The binder covers a largely helical surface of a glyoxalase from Actinomycetes, where two helices and their neighbouring loops present both hydrophobic and charged side chains. It is an antibody Fv, with each chain numbered sequentially. Binder residues carry the prefix HC (heavy chain) or LC (light chain), and unprefixed residues belong to the target. All structures and outcomes here are computed predictions, and none comes from an assay.

Target sequence: MGLKLTEVCIDAADIHALASWWSTVLGWPAEDTEDGDVLLRTPEGQGPNWLFLAVPEGKAVKNRIHFDFTPDDQQAEVDRMLGLGARRVDVGQTEQDSWVVLADPEGNEFCILAAQG

Starting design: VH: DVQLQESGPSLVKPSQTLSLTCSVTGDSKKVELVSWIRKFPGNRLEYMGYVGYGGFTRYNPSLKSRISITRDTSKNQYYLDLNSVTTEDTATYYCANQQYDYWGQGTLVTVSA VL: DIVLTQSPATLSVTPGNSVSLSCRASQSVGSILHWYQQKSHESPRLLIKYASTLESGIPSRFRGRGRGTRFRLSINSVETEDFGMYFCQQSDGYNPTFGGGTKLEIK

Folding the sequences together gives this model.
Amino acid sequence: MGLKLTEVCIDAADIHALASWWSTVLGWPAEDTEDGDVLLRTPEGQGPNWLFLAVPEGKAVKNRIHFDFTPDDQQAEVDRMLGLGARRVDVGQTEQDSWVVLADPEGNEFCILAAQG
Amino acid sequence: DVQLQESGPSLVKPSQTLSLTCSVTGDSKKVELVSWIRKFPGNRLEYMGYVGYGGFTRYNPSLKSRISITRDTSKNQYYLDLNSVTTEDTATYYCANQQYDYWGQGTLVTVSA
Amino acid sequence: DIVLTQSPATLSVTPGNSVSLSCRASQSVGSILHWYQQKSHESPRLLIKYASTLESGIPSRFRGRGRGTRFRLSINSVETEDFGMYFCQQSDGYNPTFGGGTKLEIK
């Protein structure tokens, strides 16, 4: 009885490029599925796998669901992601907020929180 | 629009420190992280390191003992120091933004006696 | 470090013909592979990002493909302005590396 969160599904225009990007950021291996999707395998105990699904349309508006990540070193991880092609974006946060909002190569917003609370 | 430009000496003697400046003008918001890259005679490119938004640095391990990258945010300038140079450090030196879509024009530095 | 091997080292072509350049990675880089053009006395110019995405302002005769360890850059109907060096680059977020380059020259 009940529900388990089995997968996080991410629609993408270029599933191989986007899945590779997140695989590099997170260190999680990516693999093709028989259905032509790309699966990003989460390490055991780290939550559900991510499944990348091809769609023809791009992102038009700000996402209403996003990921928050706790980094070992916020500054280093933000710099690394900028070098990989993330962009810093403004979705209403201020300079006083402790988290950093980035967008992936397809414009999906996510947050890098302050390191270890 | 943003522009990056390298400046510094074109000739440095062996064992000295090579010091270069990357000046950023125009839309400096497009430059949050500056990387230094060099091109050797023979066209081989080598990533040297970067300085990021909070002053954090990361260096190519092959250069880690000799390299220092710093910044002055009030001047929008980024600095490369490479210590103890040899003739093998002769190269054209470039600075670039975080996504490598904006590069400086490059400055040739020759290391010779 | 991930080694990128580009071949051929030099490619001679008559303008109007099409060419394909190869880049091979020593281990999988997924799709995180970028292509640059560098003409004489100029800085590198980004052409293709993430293996296949054309950078804004780059002519559509350029096309990238590949993933994993094998990548190609194609130039359909080479123009005289296309002669120069071509480099591939990977980034693992820590220590980016470049290929040795392919020189595209007039036949």

Each trial is compared with the parent, the best design up to that point.

## Trial 1: HC position 54

HC p.Gly54Ser adds a side chain to a CDR-H2 glycine whose backbone hydrogen-bonds to Gln75. The variant is expected to be a weaker binder and is set aside. It cannot be placed reliably on the target, so contacts offer no explanation, though serine may fit poorly in this version of the loop.

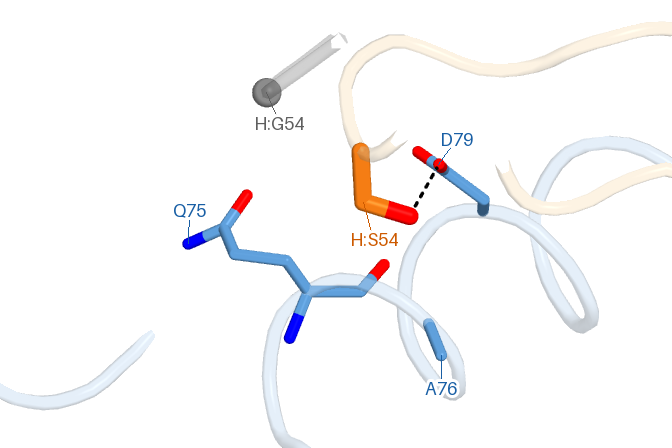
HC p.Gly54Ser beside Gln75, Ala76 and Asp79, with the old residue in gray, the new in orange and the target's in blue. Here and below, any dashes link polar atoms that lie close in one sampled model; the text counts only contacts that most of the models share.

## Trial 2: CDR-H2, CDR-H3 and CDR-L1

HC p.Gly55Ala, HC p.Gln98Asn and LC p.Ser31Arg come together. In the parent, the glycine grazes Gln75, the glutamine rests on Leu82, and the serine touches Ala17 while its backbone bonds to Ser20. The calculation strongly disfavors the set, which is dropped. No dependable binding mode emerges, and no single mutation can be blamed.

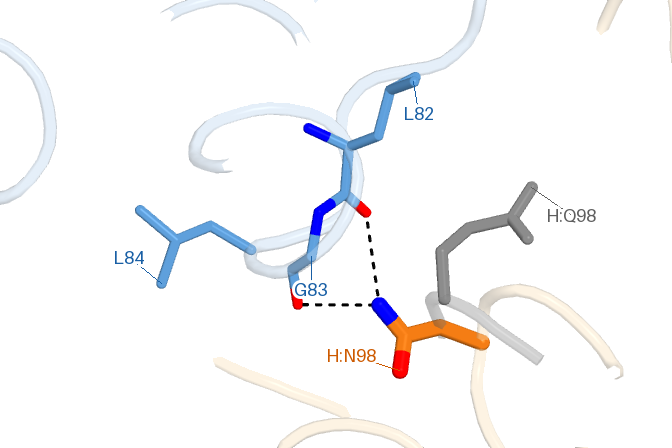
HC p.Gln98Asn near Leu82, Gly83 and Leu84.

## Trial 3: HC position 32

HC p.Glu32Asp shortens a CDR-H1 acid that lies against Leu82 and forms a salt bridge with Arg88. Predicted binding is essentially unchanged, and the parent stays. Aspartate keeps both contacts, and HC Leu33 now reaches Leu82, suggesting that either acid is long enough to serve.

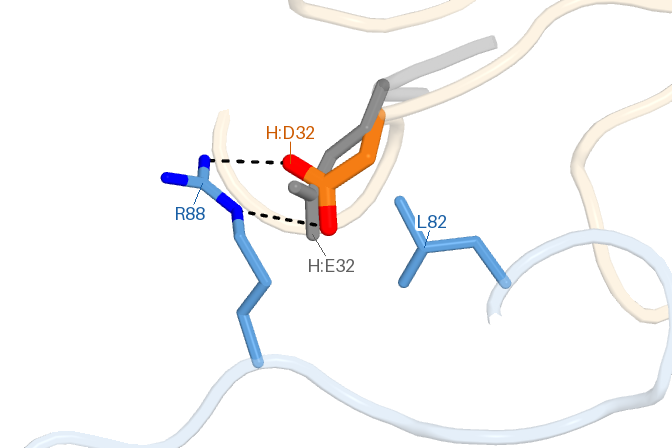
HC p.Glu32Asp with Leu82 and Arg88.

## Trial 4: HC positions 50, 53 and 99

HC p.Tyr50Arg and HC p.Tyr53Asn replace CDR-H2 tyrosines, the first touching Asp79, the second covering Gln75 and Val78 and bonding to Asp79 through its backbone. HC p.Gln99Glu changes a glutamine bonded to the backbone of Gly85 and Ala86. This variant is expected to be a far weaker binder and is discarded. Its placement is uncertain, but lost aromatic surface and a lost hydrogen-bond donor could both contribute.

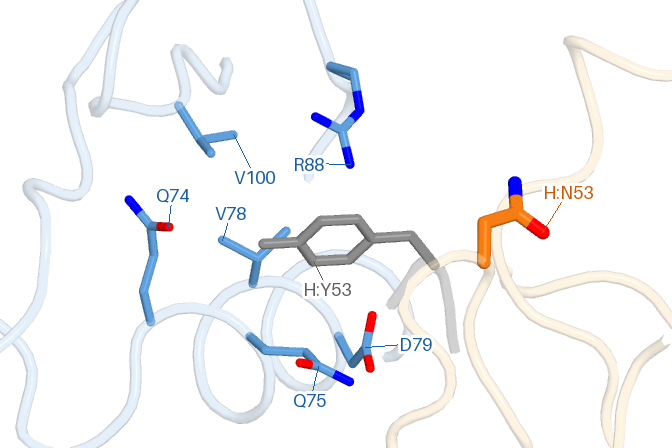
HC p.Tyr53Asn, overlaid on the parent's pose, near Gln75, Val78, Asp79 and Arg88.

## Trial 5: Across the HC loops

HC p.Glu32Asp returns at the Arg88 salt bridge, joined by HC p.Gly52Thr, where glycine scarcely reaches Asp79, and HC p.Gln99Ile, where glutamine bonds to the Gly85 and Ala86 backbone. The calculation favors the combination, which becomes the parent.

HC Asp32 adds a hydrogen bond to the Arg88 backbone, HC Thr52 sits against Asp79, and HC Ile99 touches Gly85 without the old bonds. HC Tyr53 trades Val78 for Leu82, HC Gln98 bonds to the Leu82 backbone, and HC Leu33 and HC Tyr50 leave Asp79. Since aspartate alone is neutral, the gain probably needs at least one of its companions.

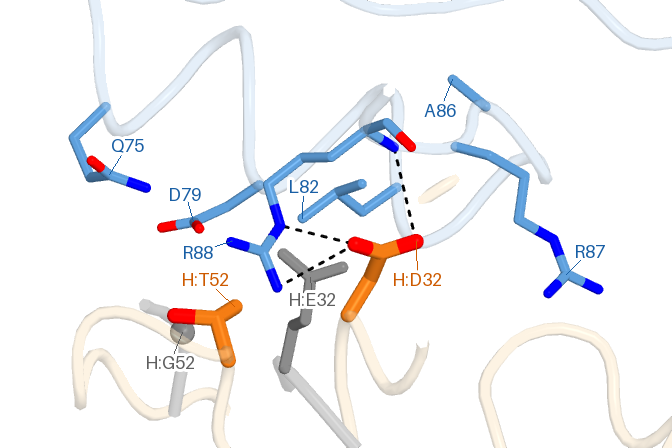
HC p.Glu32Asp and HC p.Gly52Thr among Asp79, Leu82, Arg87 and Arg88.

## Trial 6: CDR-H3, CDR-L1 and CDR-L3

HC p.Asp101Thr replaces the salt-bridge partner of Arg87, LC p.Ile32Gln a side chain lying on Trp21 and Thr24, and LC p.Gly93Asn a glycine that brushes Arg80 and Leu84. The set is heavily disfavored by the calculation and is not kept. Without a reliable complex, one can only suspect the loss of a charge pair or of hydrophobic cover for Trp21.

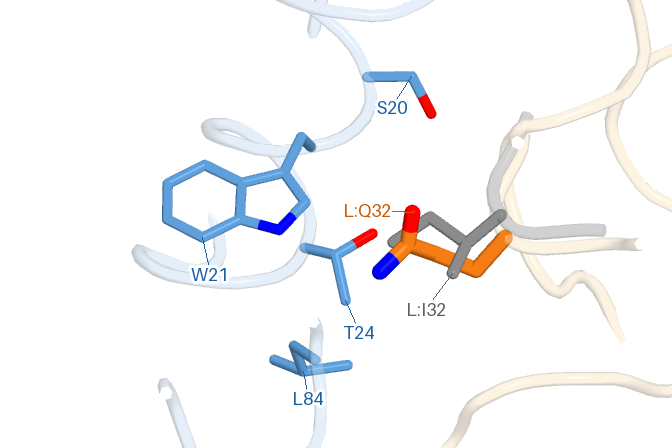
LC p.Ile32Gln facing Ser20, Trp21, Thr24 and Leu84.

## Trial 7: HC position 56

HC p.Phe56Thr replaces a CDR-H2 ring that leans on Gln75 and Asp79. The variant is expected to be a stronger binder and is carried forward. Threonine gives up Gln75 but hydrogen-bonds to Asp79 while staying close against it. The credit belongs to this mutation alone, and a hydroxyl probably suits the carboxylate better than a nonpolar ring does.

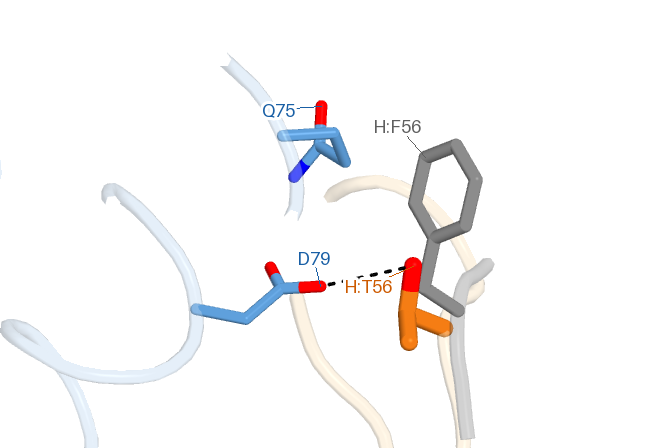
HC p.Phe56Thr next to Gln75 and Asp79.

## Trial 8: HC positions 54 and 97, LC position 33

HC p.Gly54Ser reappears with HC p.Asn97Tyr and LC p.Leu33Phe. The asparagine skims Arg87, while the glycine and leucine have no consistent target contact in this parent. Favored by the calculation, the variant takes over as parent.

HC Ser54 touches Gln75 and hydrogen-bonds to Asp79, whereas neither new ring steadily meets the target. HC Tyr53 gains a bond to Gln75 and LC Ser31 one to the Ala17 backbone, although HC Gln98 loses its bond to Leu82. The contrast with trial 1 suggests that serine depends on its surroundings, perhaps the new threonines nearby, but its contribution is not isolated.

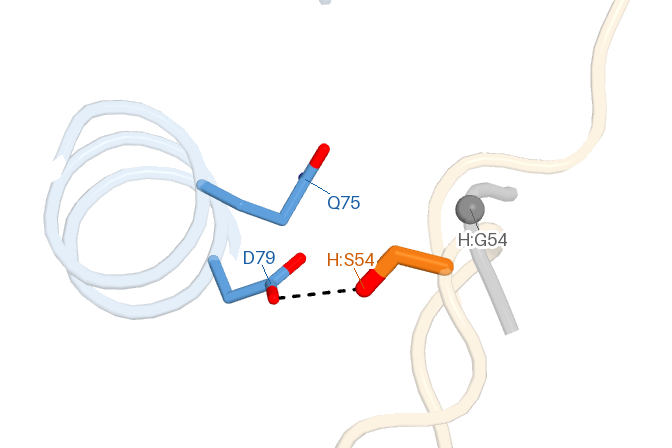
HC p.Gly54Ser with Gln75 and Asp79.

## Trial 9: HC positions 33 and 50, LC position 92

HC p.Leu33Gln changes a leucine loosely touching Leu82, Gly83 and Arg87, HC p.Tyr50Phe a tyrosine resting on Gly83, and LC p.Asp92Ser an aspartate bonded to Thr24. A weaker binder is expected, so the parent stands. The glutamine settles on Leu82, but phenylalanine leaves Gly83 and serine fails to bond to Thr24. Those losses may outweigh the gain.

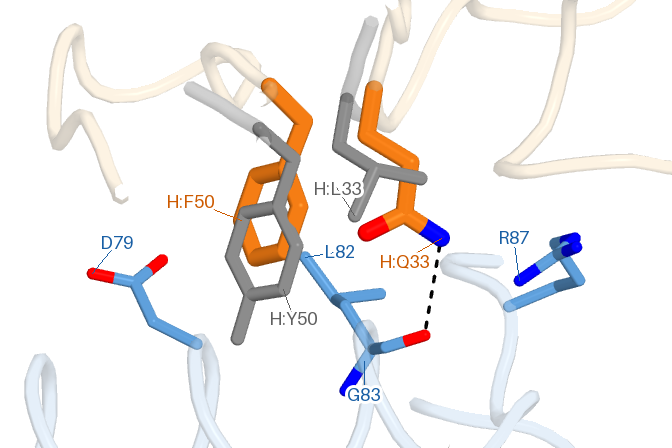
HC p.Leu33Gln and HC p.Tyr50Phe near Asp79, Leu82, Gly83 and Arg87.

## Trial 10: HC position 32 revisited

HC p.Asp32Thr replaces the acid that contacts Leu82 and Arg87 and holds Arg88 by a salt bridge and a bond to its backbone. The calculation strongly disfavors this single mutation, and aspartate is retained. No trustworthy pose results. Because glutamate is tolerated earlier and threonine is close to aspartate in size, the negative charge is probably what matters.

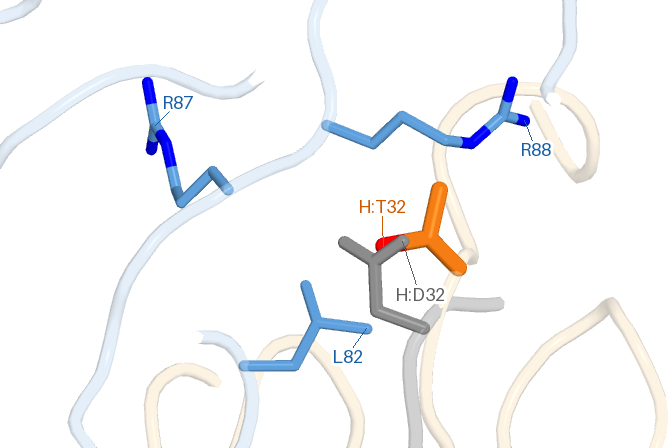
HC p.Asp32Thr beside Leu82, Arg87 and Arg88.

## Trial 11: HC positions 32, 53 and 99

HC p.Asp32Tyr alters the same partner of Arg88. With it come HC p.Tyr53Ile, where tyrosine bonds to Gln75 and covers Val78, Leu82 and Arg88, and HC p.Ile99Gln, where isoleucine just reaches Leu82 and Arg87. The variant is expected to be a much weaker binder and is rejected. Its contacts cannot be assigned with confidence, though trial 10 suggests that losing the acid could suffice.

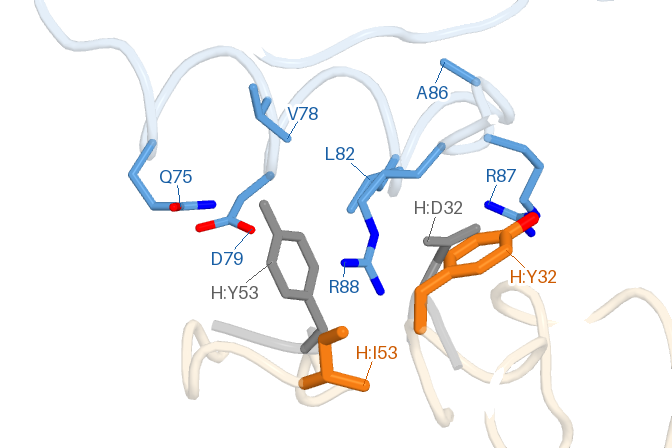
HC p.Asp32Tyr and HC p.Tyr53Ile, overlaid on the parent's pose, near Gln75, Val78, Leu82 and Arg88.

## Trial 12: HC positions 50 and 97, LC position 92

HC p.Tyr50Trp enlarges the ring on Gly83, HC p.Tyr97Asn reverts a residue lacking stable contact, and LC p.Asp92Glu lengthens the CDR-L3 acid bonded to Thr24. The calculation favors this set, making it the new parent.

LC Glu92 keeps the bond and also lies against Thr24, while HC Trp50 and HC Asn97 make only glancing contacts. HC Leu33 and HC Thr52 close onto Leu82, and HC Ser54 bonds to Gln75. The longer acid and a snugger HC fit are both plausible causes.

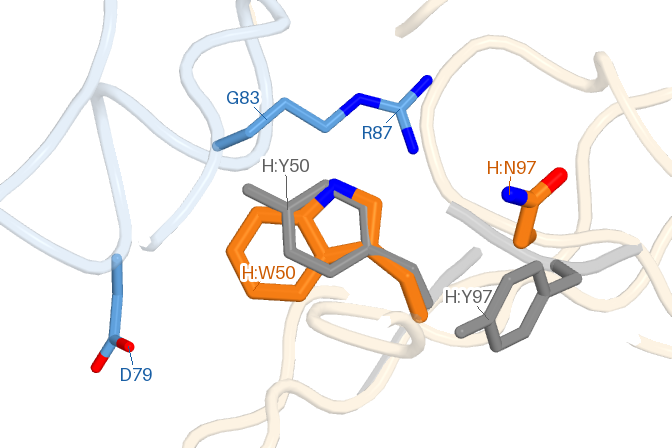
HC p.Tyr50Trp and HC p.Tyr97Asn with Asp79, Gly83 and Arg87.

## Trial 13: CDR-L1 and CDR-L2

LC p.Ile32Gly removes a side chain touching Trp21, Thr24 and Leu84. LC p.Tyr50Lys replaces a ring that meets Trp21 and Pro105 and bonds to the Leu84 backbone, and LC p.Ser52His changes a hydrogen-bond partner of Asp14. A far weaker binder is expected, and none is kept.

Glycine loses its hold on the target, lysine engages only Pro105, and histidine preserves the Asp14 bond. The salt bridge from HC Asp101 to Arg87 also disappears. Uncovering Trp21 and Leu84 is a likely cost.

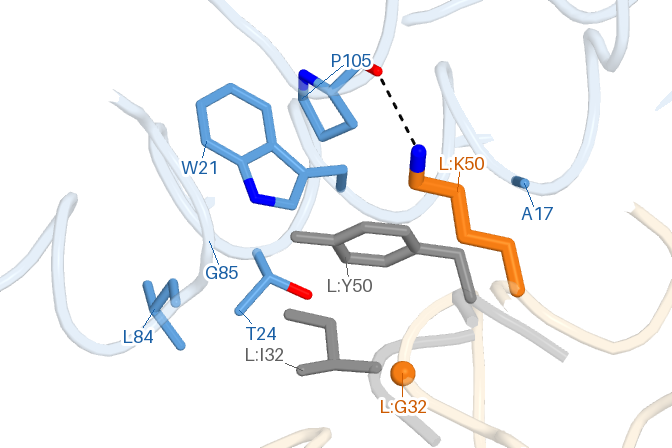
LC p.Tyr50Lys and LC p.Ile32Gly around Trp21, Thr24, Leu84 and Pro105.

## Trial 14: Within CDR-L2

LC p.Tyr50Ser replaces the same ring on Trp21 and Pro105, alongside LC p.Ser52Arg and LC p.Thr53Ile, whose original residues respectively bond to and brush Asp14. The variant is disfavored by the calculation, leaving the parent in place. Arginine forms a salt bridge with Asp14, but serine only grazes Ala17 and Pro105, and isoleucine makes no lasting contact. The new charge pair apparently cannot make up for the missing ring.

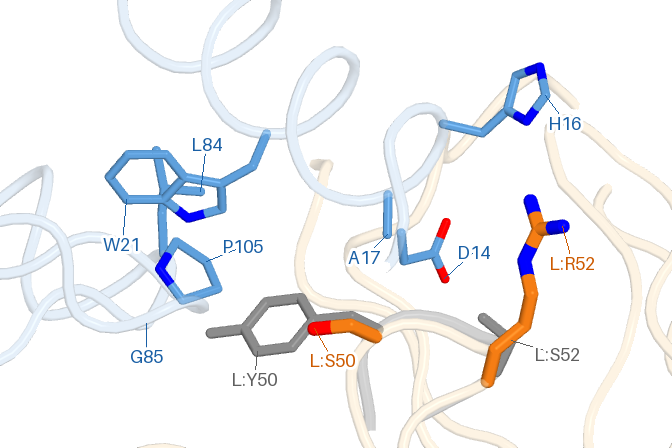
LC p.Tyr50Ser and LC p.Ser52Arg near Asp14, Ala17, Trp21 and Pro105.

## Trial 15: CDR-H2 and CDR-L3

HC p.Thr56Ile replaces a hydroxyl bonded to Asp79. HC p.Trp50Phe and LC p.Ser91Ala change residues in light contact with Gly83 and, respectively, Asp79 and Leu84. The result is expected to be a weaker binder and is passed over. Phenylalanine rests on Gly83, alanine skims Leu84, and isoleucine touches Asp79 without bonding. In agreement with trial 7, the missing hydroxyl is a plausible cause.

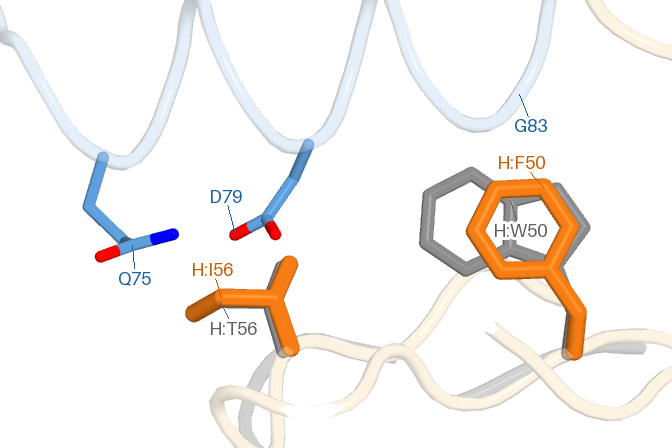
HC p.Thr56Ile and HC p.Trp50Phe beside Gln75, Asp79 and Gly83.

## Trial 16: HC position 50, LC positions 32 and 91

LC p.Ile32Tyr places a ring where isoleucine meets Trp21, Thr24 and Leu84, while HC p.Trp50Thr and LC p.Ser91Met alter the residues brushing Gly83. The calculation disfavors the variant by a wide margin, and the parent remains.

Tyrosine keeps the old contacts and bonds to Thr24 and the Trp21 backbone. However, threonine and methionine make no steady contact, HC Thr52 leaves Leu82, and HC Gln98 loses Gly85 and its bond to Arg87. Local gains may thus coexist with a poorer overall fit.

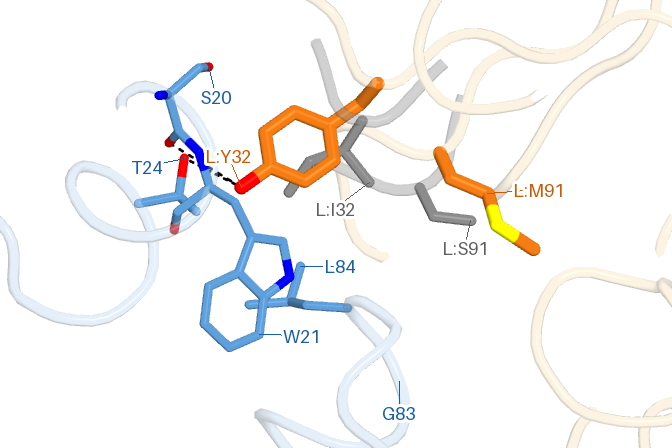
LC p.Ile32Tyr and LC p.Ser91Met among Trp21, Thr24, Gly83 and Leu84.

## The resulting design and the target's preferences

The best design is that of trial 12, which has a confidently modelled interface and is expected to be a far stronger binder than the start. It carries p.Glu32Asp, p.Tyr50Trp, p.Gly52Thr, p.Gly54Ser, p.Phe56Thr and p.Gln99Ile in HC, with p.Leu33Phe and p.Asp92Glu in LC.

Final design: VH: DVQLQESGPSLVKPSQTLSLTCSVTGDSKKVDLVSWIRKFPGNRLEYMGWVTYSGTTRYNPSLKSRISITRDTSKNQYYLDLNSVTTEDTATYYCANQIYDYWGQGTLVTVSA VL: DIVLTQSPATLSVTPGNSVSLSCRASQSVGSIFHWYQQKSHESPRLLIKYASTLESGIPSRFRGRGRGTRFRLSINSVETEDFGMYFCQQSEGYNPTFGGGTKLEIK

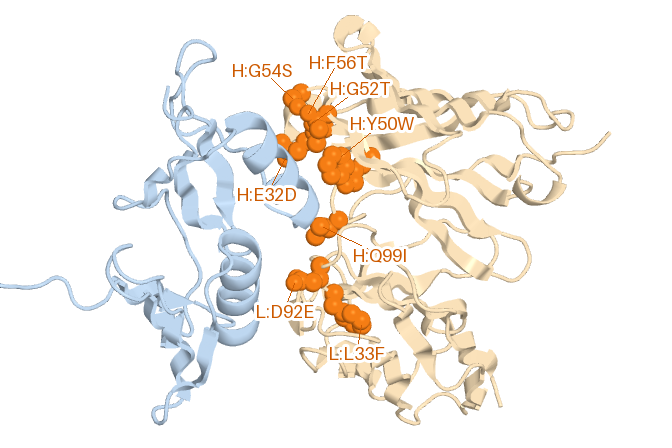
The final complex, with the target pale blue, the binder pale orange and side chains that differ from the start as orange spheres.

On the HC side, the predictions favor an acid at position 32 facing Arg88, and small hydroxyl side chains at 52, 54 and 56 around Asp79. Single mutations support HC Asp32 and HC Thr56, whereas HC Ser54 appears to depend on context. HC Tyr53 and HC Gln98 cover Leu82, and HC Asp101 pairs with Arg87.

On the LC side, where the evidence comes from combined mutations, they favor a hydrophobic isoleucine at 32 and an aromatic tyrosine at 50 over Trp21 and Leu84, with an acid at 92 reaching Thr24. They argue against neutralizing the acids that face the arginines, putting a nonpolar residue at HC position 56, or stripping the cover from Trp21, even in exchange for a new polar contact.